The surface this nanobody covers is a largely helical face of an excisionase family DNA binding protein from Micrococcaceae. It runs along the target's C-terminal helical stretch and reaches a short loop near the N-terminus.

Target sequence: MRFMRLDDVAEELGVTVSLVRNLVKTGELPAIQVGGRGMWRVEREDFEQYIQRQREAAQAAAAKYREENDVELDA

Starting nanobody: EVQLVESGGGLVQPGGSLTLSCAASGFSIWNYDMAWYRQAPGKKRELVAFINIVNITDYMDSVKGRFTISRDNAKNSVYLQMNSLRAEDTAVYYCAAFNDDIGFTSWGQGTLVTVSS

Folding the sequences together gives this model.
Amino acid sequence: MRFMRLDDVAEELGVTVSLVRNLVKTGELPAIQVGGRGMWRVEREDFEQYIQRQREAAQAAAAKYREENDVELDA
Amino acid sequence: EVQLVESGGGLVQPGGSLTLSCAASGFSIWNYDMAWYRQAPGKKRELVAFINIVNITDYMDSVKGRFTISRDNAKNSVYLQMNSLRAEDTAVYYCAAFNDDIGFTSWGQGTLVTVSS
């Protein structure tokens, strides 16, 4: 099975490595240490599952934002 | 201090393209969900496009395949690329930012897009 480095994840998402590191730190993106040296790796399958969860969350958030912003603009 | 400023609107012919920009100041967008809304005369405001902090996007059905939302955290900006424009896309377009604790931030005056022959 292919493992990804955090900078590979950042590149595929189009975000900073710092953001990816926060996702690992919070447990939102499963990762393992290799060699006991704090080198983080993400399984390709876990990354794909994370992407799928994010797609579902984005759809739910969009529905929520649509409802919450169904107010006439007053400015 | 917190501001979102939309720009890039104008008059365009049907089938044309236009790129809208949204510049944020007073805060950094990197940890906010971002969205574009539009409001046509006599209609309710509607969510056009949404992008979360990891660049996963969602679009209203009528614009899917024609519009693309993107973000550039380094420039603190969000964009809406609009292709294959139609008369029904005519509206004032607004940019918005959201986080887990709030569903809405303030937005500016918007930018007018007119699609007409």

Nothing here is measured in the lab: the structures are predicted, and each effect is judged from the computed interface. Numbering is sequential along each chain, without an antibody scheme. Every round edits the parent, meaning the best binder so far.

## Round 1: Asp33 and Ile56

We begin with asparagine in place of Asp33 and leucine in place of Ile56, and the result is a far looser predicted binder than the parent. Asp33 has no stable contact, whereas Ile56 in CDR2 lies against the target's Ile51, Gln54 and Arg55. Leucine branches differently and may fit poorly there, but the variant cannot be placed reliably and neither edit is isolated.

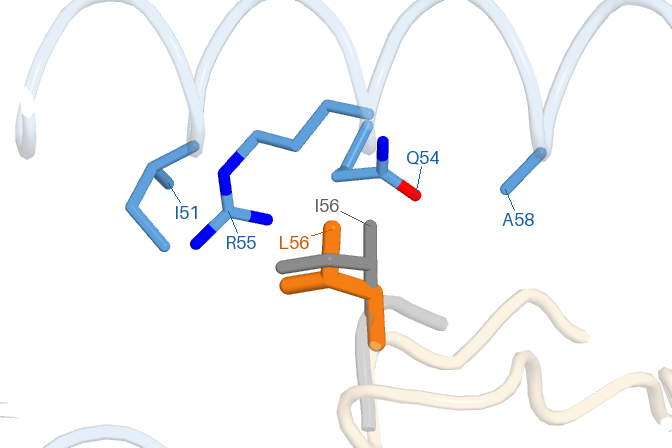
Leucine in place of Ile56, with the old side chain gray, the new one orange, and target Ile51, Gln54 and Arg55 blue. Only one of the repeated predictions is pictured each time, with dashes for its possible hydrogen bonds; only those that persist from model to model count as bonds in the text.

## Round 2: Tyr32 and Asp33

With histidine in place of Tyr32 and phenylalanine in place of Asp33, the predicted grip is looser than before. Neither CDR1 residue engages the target consistently in the parent, and the variant's placement is uncertain, so the contacts do not explain the loss.

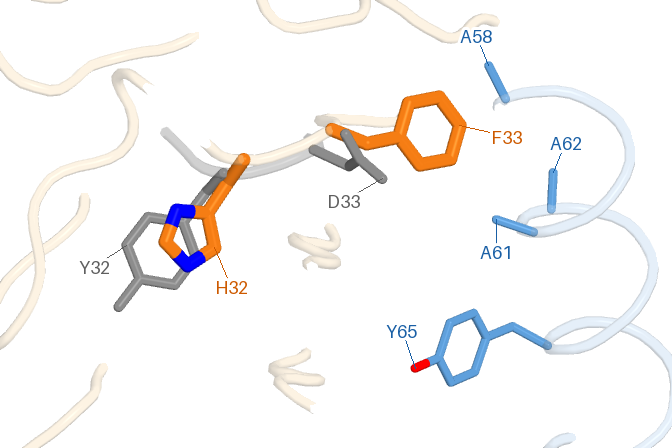
Histidine in place of Tyr32 and phenylalanine in place of Asp33, with target Ala61, Ala62 and Tyr65.

## Round 3: Asp33 and Phe98

The modelled complex suggests that valine in place of Asp33, with leucine in place of Phe98, leaves binding about the same. Leucine takes over the phenylalanine's packing against target Tyr65, and valine joins it, while binder Phe50 loses target Ala61. These changes may offset each other, and the parent stays.

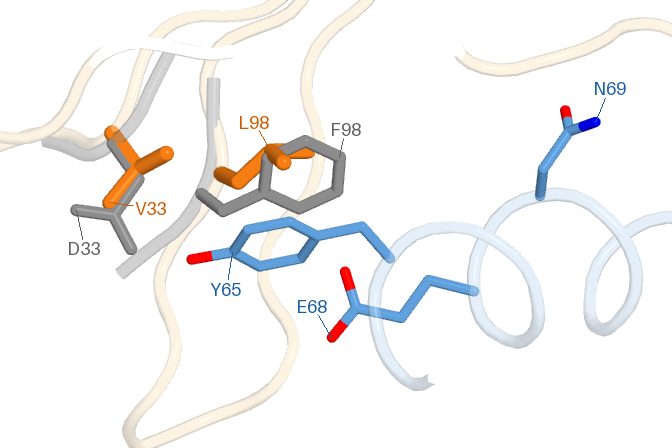
Valine in place of Asp33 and leucine in place of Phe98, with target Tyr65, Glu68 and Asn69.

## Round 4: Ile53 and Ile56

The model says phenylalanine in place of Ile53, with asparagine in place of Ile56, greatly weakens the interface. Ile53 only grazes target Val15 and Leu19, and the variant has no dependable pose. A polar amide may be a poor substitute for Ile56's hydrophobic packing, though added bulk at 53 could also be responsible.

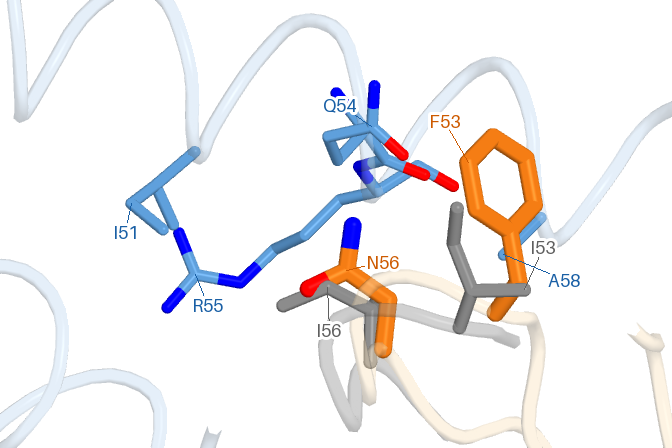
Phenylalanine in place of Ile53 and asparagine in place of Ile56, laid onto the parent's pose, with target Ile51, Gln54 and Arg55.

## Round 5: Phe98

With glutamine in place of Phe98, affinity is expected to stay put. Glutamine still lies against target Tyr65 and adds a hydrogen bond to it, so an aromatic ring seems dispensable here. The starting design remains the parent.

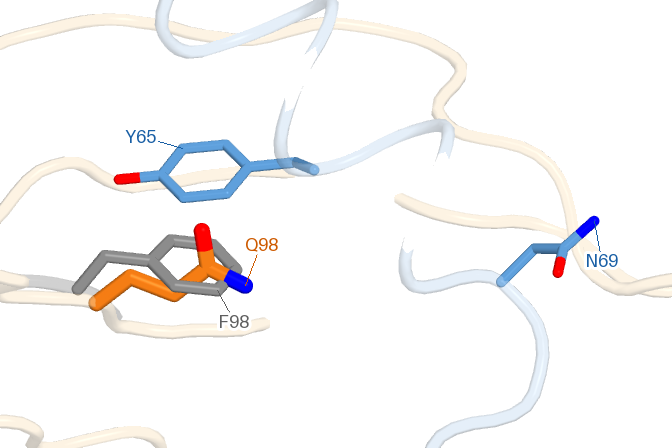
Glutamine in place of Phe98, with target Tyr65 and Asn69.

## Round 6: Asp58

Next is valine in place of Asp58, which gives a tighter predicted binder. The aspartate rests against target Ala62, whereas valine meets target Ala58 and Gln59. An alanine-rich helix face offers a carboxylate little compensation for shedding water, which probably favors a small hydrophobic side chain. Val58 is carried forward.

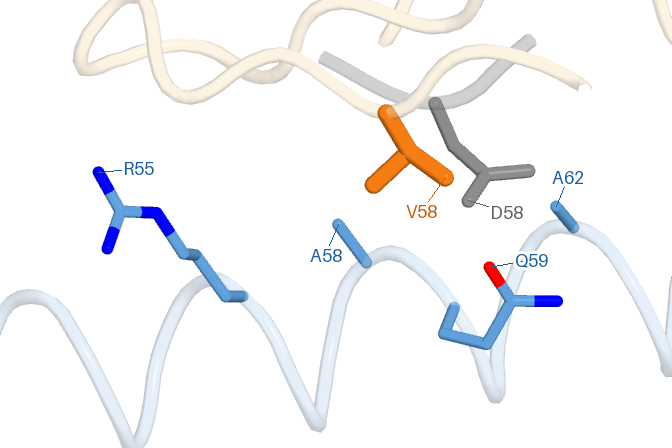
Valine in place of Asp58, with target Ala58, Gln59 and Ala62.

## Round 7: Thr105

With arginine in place of Thr105, the computed grip is tighter than before. The CDR3 threonine has no lasting contact, but arginine reaches target Glu68 to form a salt bridge, and binder Arg45 gains a backbone hydrogen bond to target Asn69. These gains apparently outweigh repulsion from the target's nearby Lys64. Arg105 joins the parent.

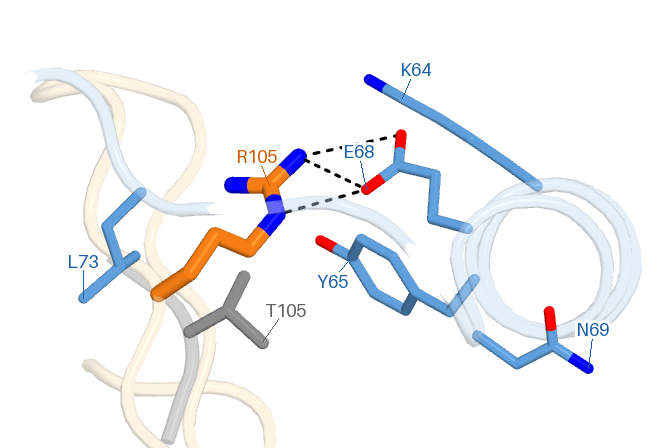
Arginine in place of Thr105, with target Lys64, Glu68 and Asn69.

## Round 8: Asp33

The modelled complex suggests that asparagine in place of Asp33 makes little difference to binding. A glancing contact with target Tyr65 becomes a hydrogen bond, which may merely replace one with water. The edit is not kept.

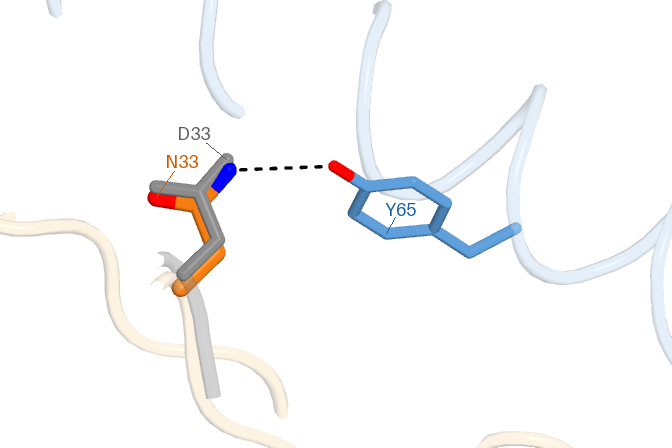
Asparagine in place of Asp33, with target Tyr65.

## Round 9: Asn52 and Val54

According to the model, methionine in place of Asn52 and tyrosine in place of Val54 together weaken the interface severely. In the parent, Asn52 hydrogen-bonds to target Gln54, and Val54 nestles against target Leu13 and Gln54. Methionine cannot reproduce that bond and tyrosine needs more room, but with no trustworthy pose and two edits, the cause stays open.

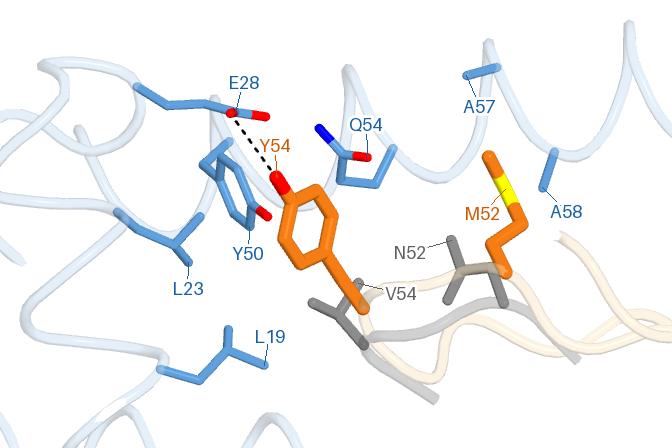
Methionine in place of Asn52 and tyrosine in place of Val54, with target Leu19, Leu23 and Gln54.

## Round 10: Ser106

Given lysine in place of Ser106, predicted affinity holds about level. Neither side chain settles against the target. Binder Trp107 picks up packing with target Leu73, to no evident benefit, and serine stays.

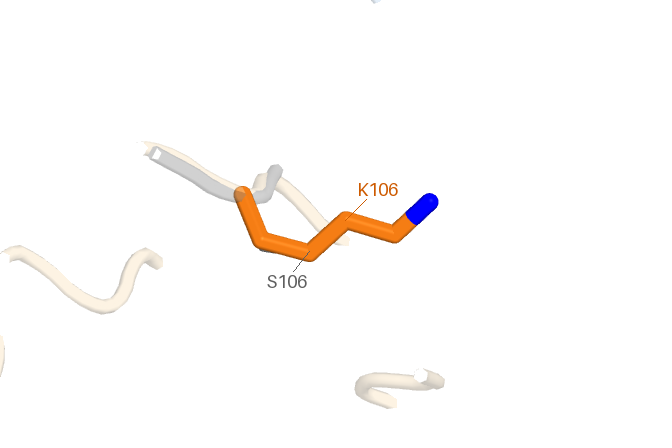
Lysine in place of Ser106, with no target residue close enough to draw.

## Round 11: Asp33 and Val54

Here we have valine in place of Asp33 and tyrosine in place of Val54, and the predicted binder is far looser. Val33 packs against target Tyr65, while Tyr54 trades target Leu13 and Gln54 for Leu19. Binder Asn52 loses its hydrogen bond to target Gln54, and binder Tyr37 and Ile56 lose some packing. New contacts from binder Leu47, Met60 and Phe98 evidently fail to compensate.

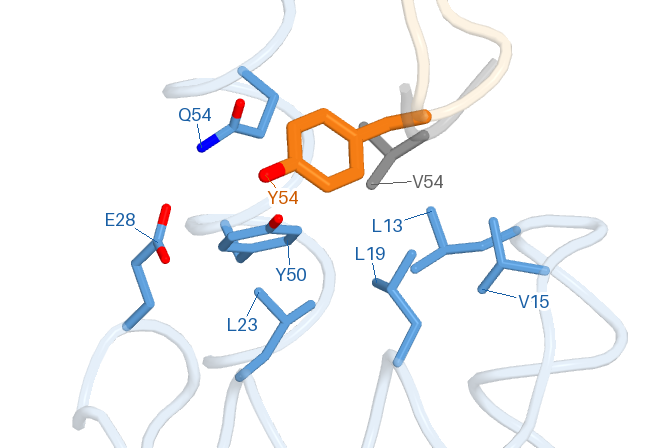
Tyrosine in place of Val54, with target Leu13, Leu19 and Gln54.

## Round 12: Asp33 and Phe50

With asparagine in place of Asp33 and leucine in place of Phe50, the modelled grip tightens. Asn33 both hydrogen-bonds to target Tyr65 and packs against it. Leu50 gives up target Ala58 but keeps Ala61, Ala62 and Tyr65. Binder Arg45 gains a salt bridge with target Glu72, while binder Tyr37 loses its bond to the Tyr65 backbone.

Asn33 alone is neutral on this same parent, so the gain presumably comes from leucine or from the pairing. Both edits are carried forward.

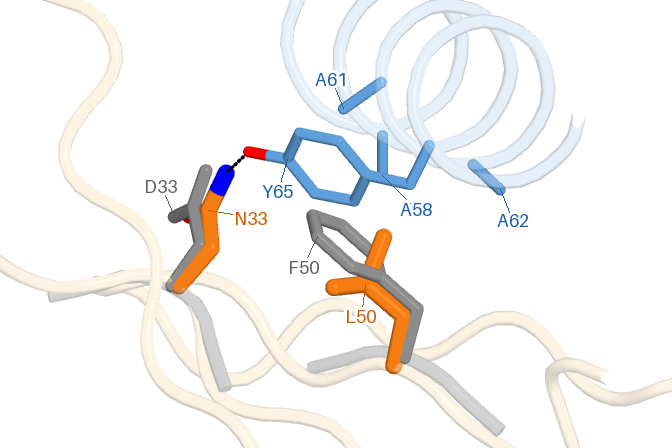
Asparagine in place of Asp33 and leucine in place of Phe50, with target Ala61, Ala62 and Tyr65.

## Round 13: Val54

The modelled complex suggests that tyrosine in place of Val54, now alone, loosens binding greatly. The ring reaches target Leu19 and Leu23 and still touches Gln54, but it leaves Leu13, and binder Asn52 again loses its hydrogen bond. The likely problem is bulk disturbing CDR2's fit, which could also account for rounds 9 and 11.

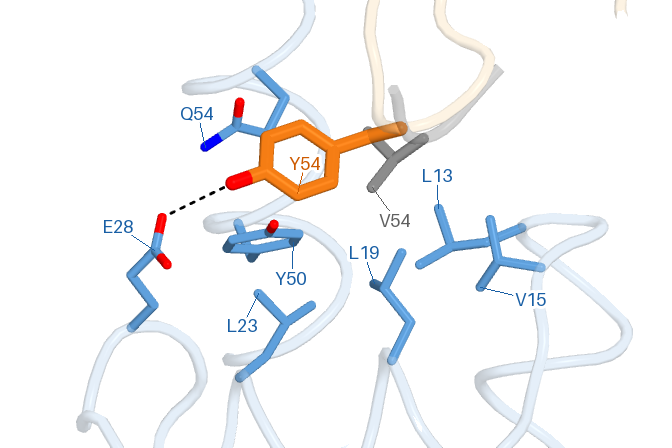
Tyrosine in place of Val54, with target Leu13, Leu19, Leu23 and Gln54.

## Round 14: Leu50

In the model, tyrosine in place of Leu50 weakens the interface sharply. It touches target Ala58 and Ala61 but lets go of Ala62 and Tyr65. Binder Asn33 loses its hydrogen bond, and binder Tyr37 and Lys44 lose packing, although Tyr37 regains its backbone bond. Since phenylalanine is accommodated in earlier parents, the extra hydroxyl may be too long or too polar for this alanine patch.

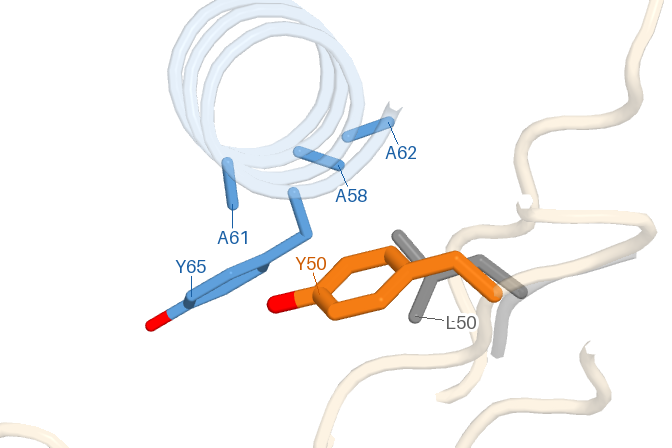
Tyrosine in place of Leu50, with target Ala58, Ala61, Ala62 and Tyr65.

## Round 15: Phe98

With leucine in place of Phe98, affinity is predicted to stay where it is. Leucine preserves the packing against target Tyr65, which binder Arg105 now also touches. As with glutamine, the contact seems to need no ring. The parent keeps Phe98.

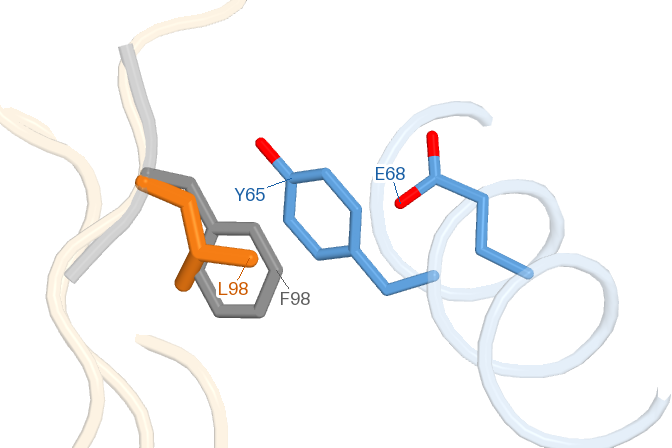
Leucine in place of Phe98, with target Tyr65 and Glu68.

## Round 16: Asn55

The edit is methionine in place of Asn55, and the predicted binder is about as tight as the parent. Hydrogen bonds to the backbone of target Leu13 and Gly14 give way to packing against target Val15, apparently an even trade. Asn55 stays.

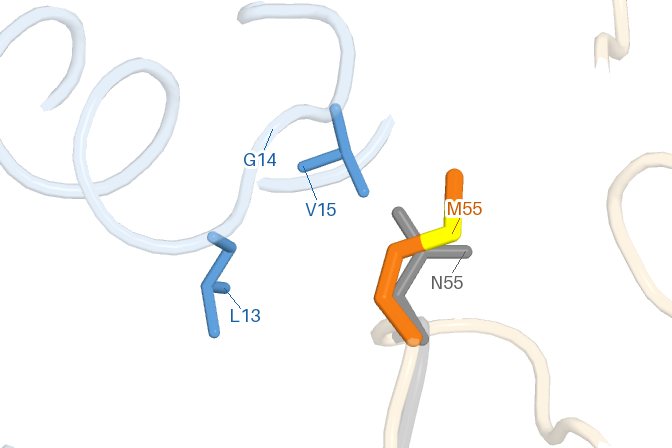
Methionine in place of Asn55, with target Leu13, Gly14 and Val15.

## What the predictions favor

The best design is that of round 12, carrying Asn33, Leu50, Val58 and Arg105. It is predicted to bind far better than the start, with a confidently modelled interface.

Final nanobody: EVQLVESGGGLVQPGGSLTLSCAASGFSIWNYNMAWYRQAPGKKRELVALINIVNITVYMDSVKGRFTISRDNAKNSVYLQMNSLRAEDTAVYYCAAFNDDIGFRSWGQGTLVTVSS

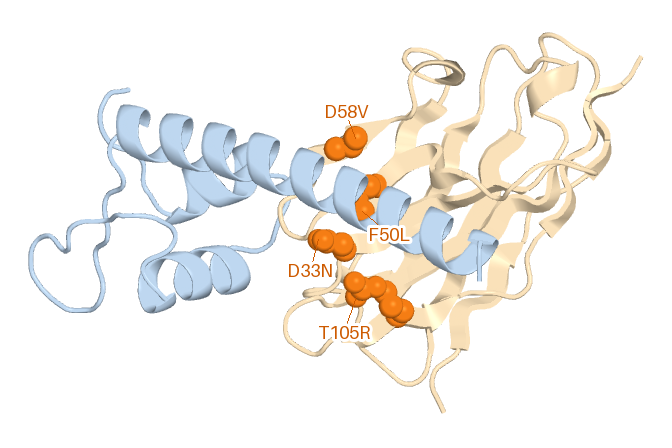
The whole final complex, with the target pale blue, the binder pale orange, and side chains that differ from the start as orange spheres.

Against the target's alanine patch at Ala58, Ala61 and Ala62, the predictions favor modest aliphatic side chains: binder Val58, and Leu50 alongside an Asn33 that hydrogen-bonds to target Tyr65. Toward the acidic C-terminus they favor positive charge, with binder Arg105, Lys44 and Arg45 pairing with target Glu68, Asp70 and Glu72, respectively.

Around target Gln54, they favor keeping the binder's compact Val54 and its Asn52 hydrogen bond, and probably Ile56, though that is only ever changed in paired edits. Binder positions 55, 98 and 106 tolerate the substitutions tried. The things to avoid are a carboxylate at binder position 58 and, above all, tyrosine at 50 or 54.